A phenylalanine on a helix, a turn away from an arginine, stood out at this site on a pentatricopeptide repeat-containing protein from rosids. The target sequence may represent a single domain, and the binder was an 82-residue helical minibinder. Nothing here was measured: all structures and binding effects were computational predictions.

Target sequence: MKSGLKVFDEIPKWNVVAWTSLIAGYVNNDCASEAIRVFKDMESLNVEPNEITLVNVHVACARSRDLGTGKLVHSRVHQLGYDPFVSNCNPNLVLATAIFNVYVKCSNLNTARDLFDKMPKRNLVAWN

Starting binder: SMFRELMRDIAEKLIEILKEFRKKVDNDEIKELIDKIIKAAEEMLEILDKNEDEDDEKIEEIFLRILDYVIPLLLIIYTMQN

Predicted structure:
Amino acid sequence: MKSGLKVFDEIPKWNVVAWTSLIAGYVNNDCASEAIRVFKDMESLNVEPNEITLVNVHVACARSRDLGTGKLVHSRVHQLGYDPFVSNCNPNLVLATAIFNVYVKCSNLNTARDLFDKMPKRNLVAWN
Amino acid sequence: SMFRELMRDIAEKLIEILKEFRKKVDNDEIKELIDKIIKAAEEMLEILDKNEDEDDEKIEEIFLRILDYVIPLLLIIYTMQN
Repeated sequence: MKSGLKVFDEIPKWNVVAWTSLIAGYVNNDCASEAIRVFKDMESLNVEPNEITLVNVHVACARSRDLGTGKLVHSRVHQLGYDPFVSNCNPNLVLATAIFNVYVKCSNLNTARDLFDKMPKRNLVAWN
Repeated sequence: SMFRELMRDIAEKLIEILKEFRKKVDNDEIKELIDKIIKAAEEMLEILDKNEDEDDEKIEEIFLRILDYVIPLLLIIYTMQN
């Protein structure tokens, strides 16, 4: 059994890759609530999430049917400049799908429809 | 209903896009995921075509299965690009 705070005490400067791997591990083991809690810890320690982090947290929010957290993380995606639905840069389709899935699974169908209509369809067809 | 219209639009778009994408792909793991998504989307369209009132739970179950294949597919593609 792993001590609750022992890992943080021993590795106080975990980088984004280490945090993201832990979050992904919880998602892959059906521990969505733990993944969300680890993400909140990551941010409280001022470690900036990357796009892979944000995908995994959205998967966790969708599985938990946690619309409130899902909306907060979507807002965070926007603040970080990653929002695939509003940027004209090369949009991350994985992230777009993960965000969309939260709204569908949480039965926010008006938002889900709006996001579906804004889905970056050119990247799917072009495949880059 | 709005739910069923959204599900139909998703299924039709996925089939259209993934059939085209499949032609460009050499990777067997990607092809297998594409085939599973197309099969599930076609199953959804059959249910939508036949009976509206009884089958929303089935449609929801198929949609969850579609997403269980779509997200890994997109992650594999994303990691191959990076």

Each design added substitutions to the baseline, meaning the best binder up to that point. The first baseline was the starting binder, which could not be placed reliably on the target.

## Design 1: Leu75Met + Tyr78His

Both substitutions lay in binder helix 3, where the original contacts were unknown. The bottom line was essentially unchanged predicted binding. The binder still lacked a dependable placement, and the pair was dropped.

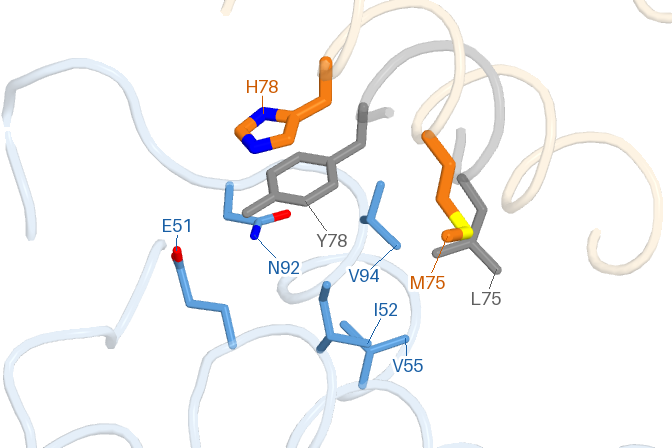
Leu75Met + Tyr78His, with old side chains gray, new ones orange, and target Glu51, Ile52, Val55, Asn92 and Val94 blue. Only one of the repeated predictions is pictured each time, with dashes for its possible hydrogen bonds; the text goes by what most predictions agree on, which may be fewer bonds.

## Design 2: Tyr78Phe

This substitution removed the hydroxyl from the same helix 3 tyrosine. It was expected to weaken the complex and was not kept. With neither binder reliably placed, contacts could not explain why.

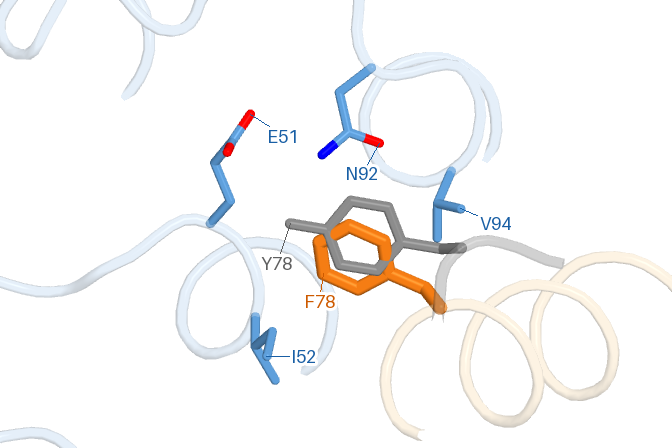
Tyr78Phe with target Glu51, Ile52, Asn92 and Val94.

## Design 3: Leu67Ile + Tyr78Gln

Two helix 3 residues without assignable contacts changed, one to its isomer and one to a smaller amide. In the model, the binder held the target far more firmly and became the baseline. A credible pose emerged, with Ile67 against target Asn101 and Gln78 grazing target Asn92 and Val94. Neither substitution could be credited alone.

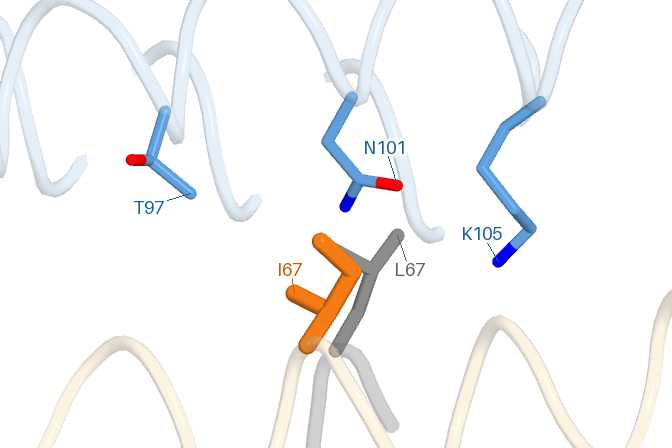
Leu67Ile with target Thr97, Asn101 and Lys105.

## Design 4: Asp9Leu

Asp9, in binder helix 1, had formed a salt bridge with target Arg113 and rested against target Phe116. With leucine there, the binder was predicted to bind far less avidly than the baseline. It lost its defined pose, probably because leucine could not pair with the arginine's charge. Asp9 stayed.

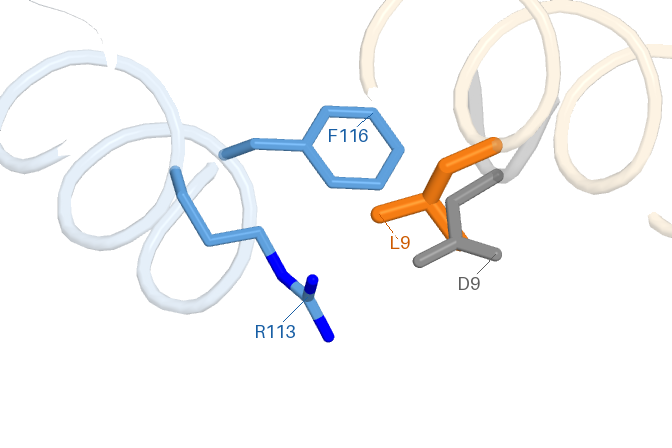
Asp9Leu with target Arg113 and Phe116.

## Design 5: Ile71Ala

Ile71, in helix 3, had only brushed target Val94 and Thr97. The alanine mutant was expected to bind much less avidly and was discarded. No reliable placement remained, suggesting that isoleucine's bulk supported the interface or the binder's fold more than its light contacts implied.

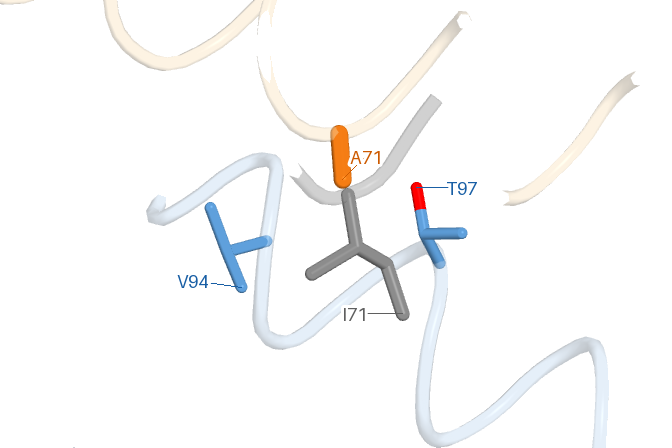
Ile71Ala with target Val94 and Thr97.

## Design 6: Ile10Met + Lys13Arg

In helix 1, Ile10 had lain against target Phe100 and Phe116, while Lys13 just reached the latter. The result was a large gain in predicted binding, and both substitutions were carried forward.

Met10 and Arg13 both contacted target Phe116, and Arg13 hydrogen-bonded to its backbone. Binder Leu6 and Phe63 also gained contacts with target Phe100 and Asn101, respectively. Arginine's reach and hydrogen-bond donors may have helped, although its effect was not isolated.

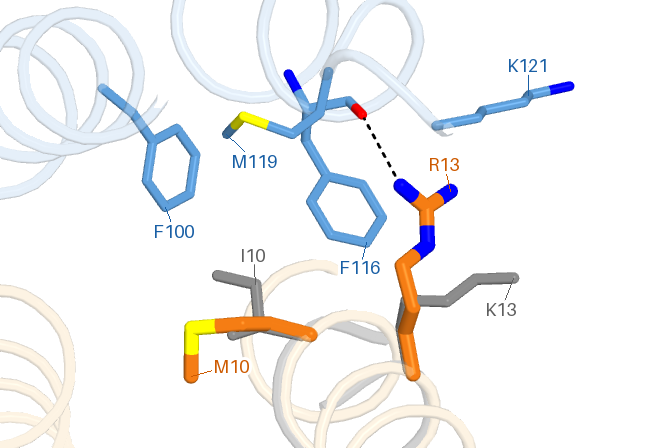
Ile10Met + Lys13Arg with target Phe100, Phe116, Met119 and Lys121.

## Design 7: Ile77Leu + Gln78Ile

Late in helix 3, Ile77 had leaned on target Trp127, and Gln78 had skimmed target Asn92 and Val94. The pair was expected to weaken the complex greatly and was rejected. Leu77 kept its contact and Ile78 lightly met target Val94 and Trp127, but binder Ile71 lost its packing against target Thr97. The changes may have disturbed how the helix sat.

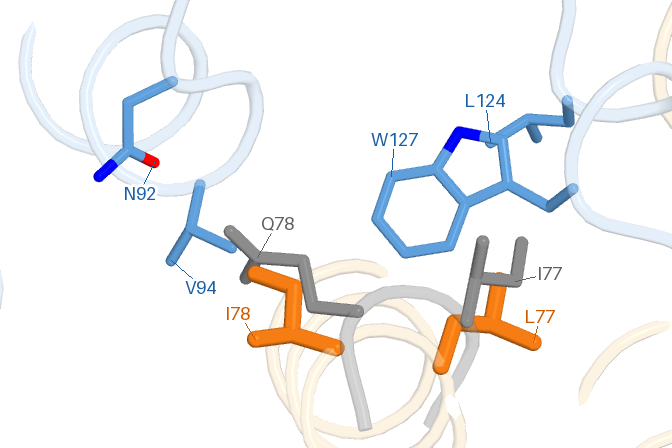
Ile77Leu + Gln78Ile with target Asn92, Val94, Leu124 and Trp127.

## Design 8: Phe3Gln + Leu75Met

Phe3 in helix 1 had contacted target Leu109, and Leu75 in helix 3 had contacted target Val94. With both replaced, the modelled binder held the target far less firmly, so the baseline stood. Its position became uncertain. A polar amide facing leucine was a plausible cause, but Met75 could have contributed.

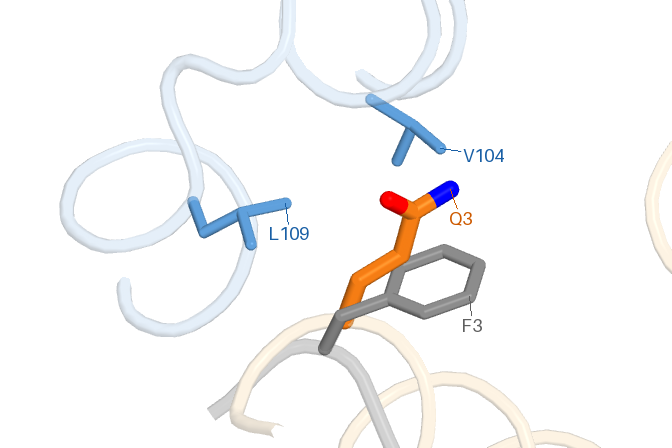
Phe3Gln with target Val104 and Leu109.

## Design 9: Leu64Gly

Leu64, in helix 3, had pressed against target Lys105. The binder with glycine was predicted to bind more avidly and became the baseline. Gly64 scarcely reached that lysine, but binder Phe63 now packed against it, while Arg13 lost its hydrogen bond to target Phe116. Glycine usually destabilizes helices, so the gain may have come from making room for neighboring side chains.

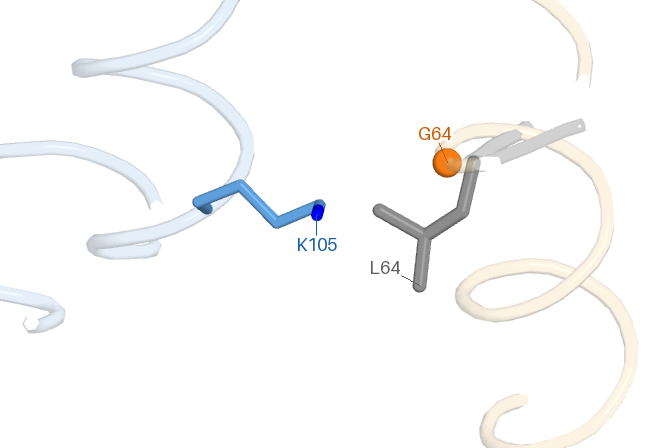
Leu64Gly with target Lys105.

## Design 10: Met10Arg + Leu75Asp

Met10 in helix 1 had sat against target Phe116, and Leu75 in helix 3 against target Val94. This mutant was expected to bind far less avidly and was set aside. No trustworthy pose survived, likely because charged groups are costly to bury against nonpolar surfaces. Either substitution could have been responsible.

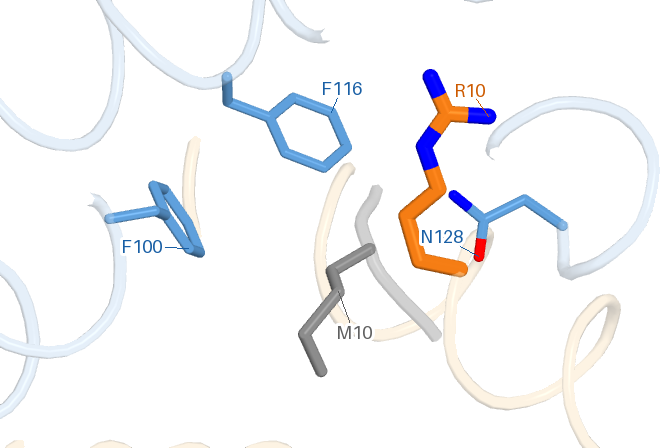
Met10Arg with target Phe100, Phe116 and Asn128.

## Design 11: Phe63Ile + Gln78Tyr

In helix 3, Phe63 had spanned target Phe100, Asn101, Val104 and Lys105, while Gln78 lightly touched target Asn92 and Val94. The prediction was much poorer binding, and neither substitution was kept. The binder could no longer be placed with confidence. Losing the broad ring probably hurt, though restoring the starting tyrosine may also have mattered.

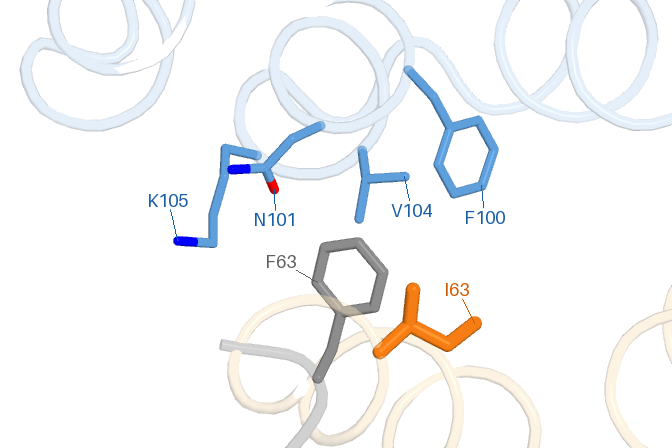
Phe63Ile with target Phe100, Asn101, Val104 and Lys105.

## Design 12: Gln81Leu

Gln81, at the end of helix 3, had made glancing contact with target Trp127. Leucine was expected to leave the complex about as stable, and the baseline stayed. It packed more fully against the tryptophan, but this peripheral contact apparently added little.

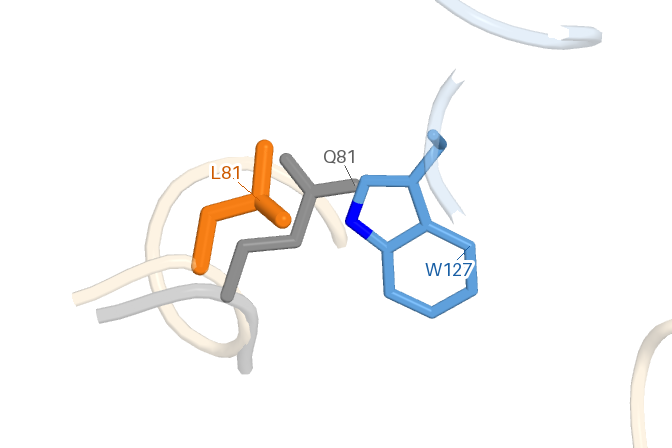
Gln81Leu with target Trp127.

## Design 13: Leu74Arg + Gln81Thr

In helix 3, Leu74 had nestled against target Leu93 and Val94, and Gln81 had grazed target Trp127. The modelled binder held the target less firmly and was dropped. Arg74 kept the packing and added a hydrogen bond to target Thr97, while Thr81 made no lasting contact. The new bond may not have repaid the cost of placing a charge beside nonpolar residues.

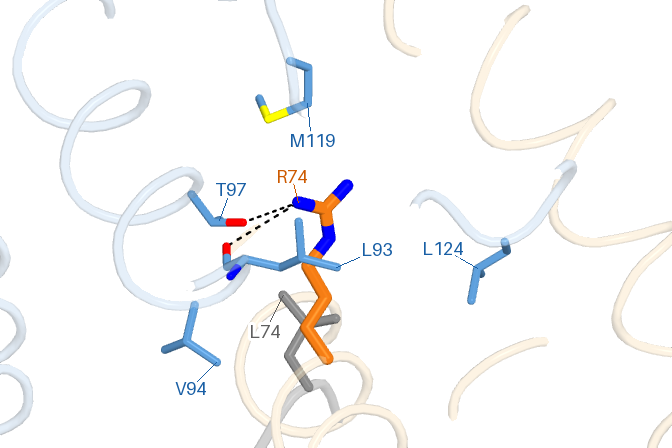
Leu74Arg with target Leu93, Val94, Thr97, Met119 and Leu124.

## Design 14: Ile17Glu + Gln81Asn

Ile17 in helix 1 had skimmed the target loop at Asn123, Leu124 and Val125, and Gln81 had just reached target Trp127. This binder was predicted to bind about as avidly as the baseline, which was retained. Glu17 brushed target Lys121, and Asn81 brushed target Ala126. Binder Arg13 regained its hydrogen bond and Phe21 met target Trp127, yet these contacts brought no evident benefit.

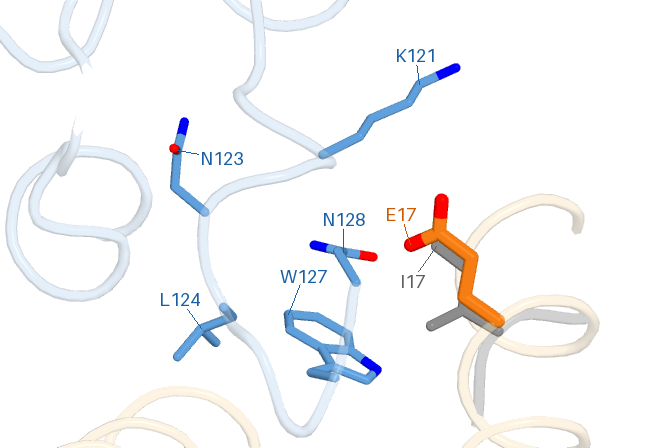
Ile17Glu with target Lys121, Asn123, Leu124 and Trp127.

## Design 15: Phe3Leu + Leu74Gln

Phe3 had rested on target Leu109, and Leu74 on target Leu93 and Val94. The mutant was expected to bind much as the baseline did and was not adopted. Those contacts persisted, and Gln74 also reached target Leu124 and hydrogen-bonded to target Thr97. Leucine seemed an adequate nonpolar replacement at position 3, and a neutral amide seemed tolerable at 74.

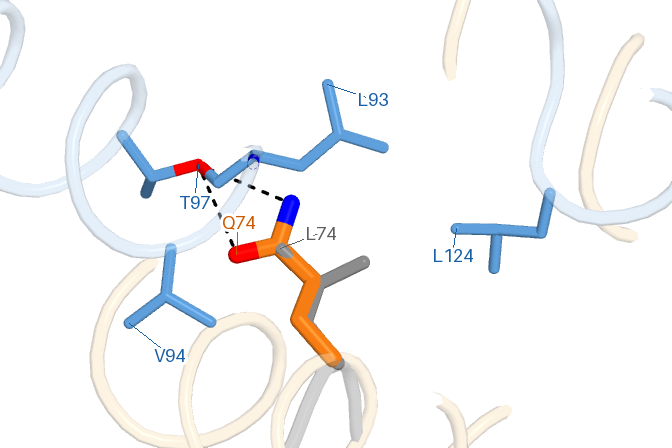
Leu74Gln with target Leu93, Val94, Thr97 and Leu124.

## Design 16: Ile17Thr + Leu73Phe

Ile17 had lightly met target residues Asn123 to Val125, while Leu73 in helix 3 had no consistent target partner. On balance, predicted binding was unaffected, and the baseline stood. Both new side chains settled against target Leu124, and binder Arg13 recovered its hydrogen bond. The contacts did not explain the lack of gain.

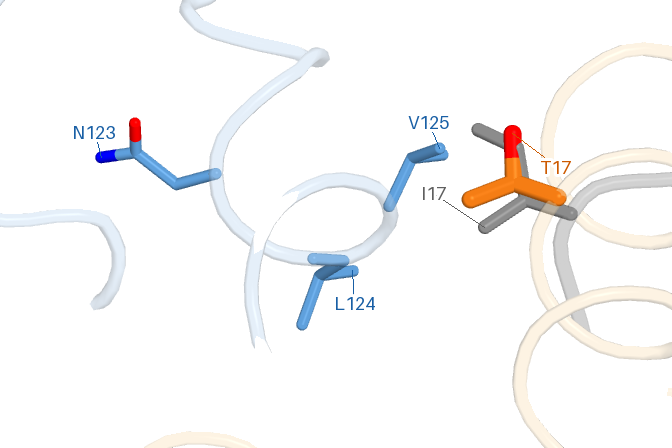
Ile17Thr with target Asn123, Leu124 and Val125.

## Design 17: Val70Met

Val70, midway along helix 3, had only just reached target Thr97. Methionine was expected to strengthen the complex and was carried forward. It lay across target Leu93, Val94 and Thr97, probably filling space that valine was too short to occupy.

The pose also shifted. Binder Phe3 moved from target Leu109 to Val104, and binder Leu6 traded target Phe116 for Leu109. Binder Met10 gained target Thr97, while binder Met7 left target Val104.

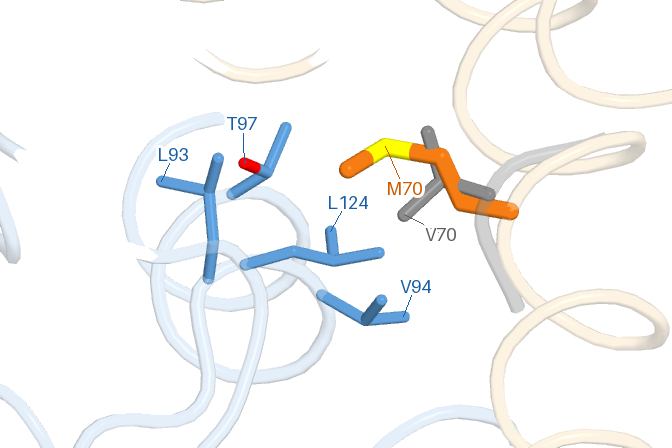
Val70Met with target Leu93, Val94, Thr97 and Leu124, the old binder overlaid on the new pose.

## Design 18: Ile67Leu + Leu75Tyr

In helix 3, Ile67 had fitted against target Thr97 and Asn101, and Leu75 against target Ile52. With both changed, the modelled binder held the target far less firmly and was rejected. Leu67 kept only target Asn101, and Tyr75 merely grazed target Ile52 and Val94. Binder Ile17 lost target Arg122 and Asn123, and binder Leu73 lost target Leu124. Altered branching or the larger ring may have unseated the binder.

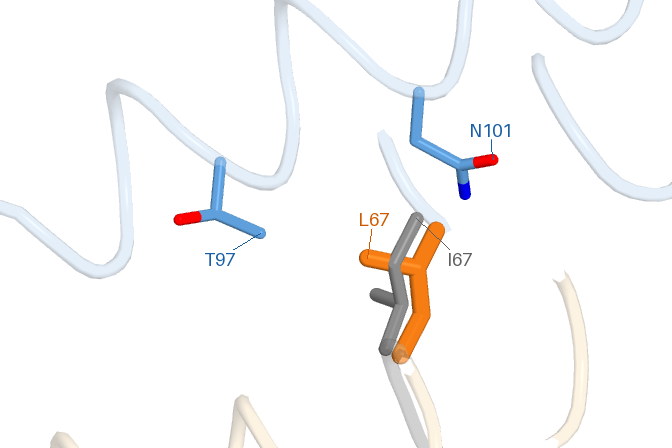
Ile67Leu with target Thr97 and Asn101, the old binder overlaid on the new pose.

## What the predictions favored

The best binder was design 17, which carried Ile10Met + Lys13Arg + Leu64Gly + Leu67Ile + Val70Met + Tyr78Gln. It was predicted to bind far better than the start, with a confidently modelled interface.

Final binder: SMFRELMRDMAERLIEILKEFRKKVDNDEIKELIDKIIKAAEEMLEILDKNEDEDDEKIEEIFGRIIDYMIPLLLIIQTMQN

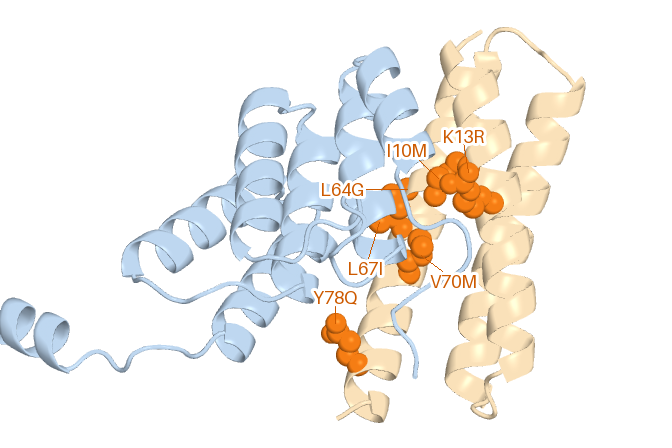
The final complex, with the target pale blue, the binder pale orange and side chains that differ from the start as orange spheres.

On binder helix 1, the predictions favored nonpolar residues at 3, 6 and 10, facing the target patch of Phe100, Val104, Leu109 and Phe116. Beside them, an acid at 9 paired with target Arg113, and an arginine at 13 reached the backbone of target Phe116.

On helix 3, they favored an aromatic ring at 63 and isoleucine at 67 against target Thr97 and Asn101, little bulk at 64, a long nonpolar chain at 70, and sizeable aliphatic residues at 71 and 75. Polar contacts bordered this core: binder Gln78 hydrogen-bonded to target Glu51, binder Glu60 paired with target Arg65 and Lys105, and binder Asp68 paired with target Arg63. Changes at binder positions 17 and 81 offered no predicted gain.

The clearest things to avoid were replacing the acid at 9 with a nonpolar residue and trimming Ile71. Paired substitutions also argued, less directly, against charges at 10, 74 or 75, a polar residue at 3, and bulky hydrophobic residues at 78.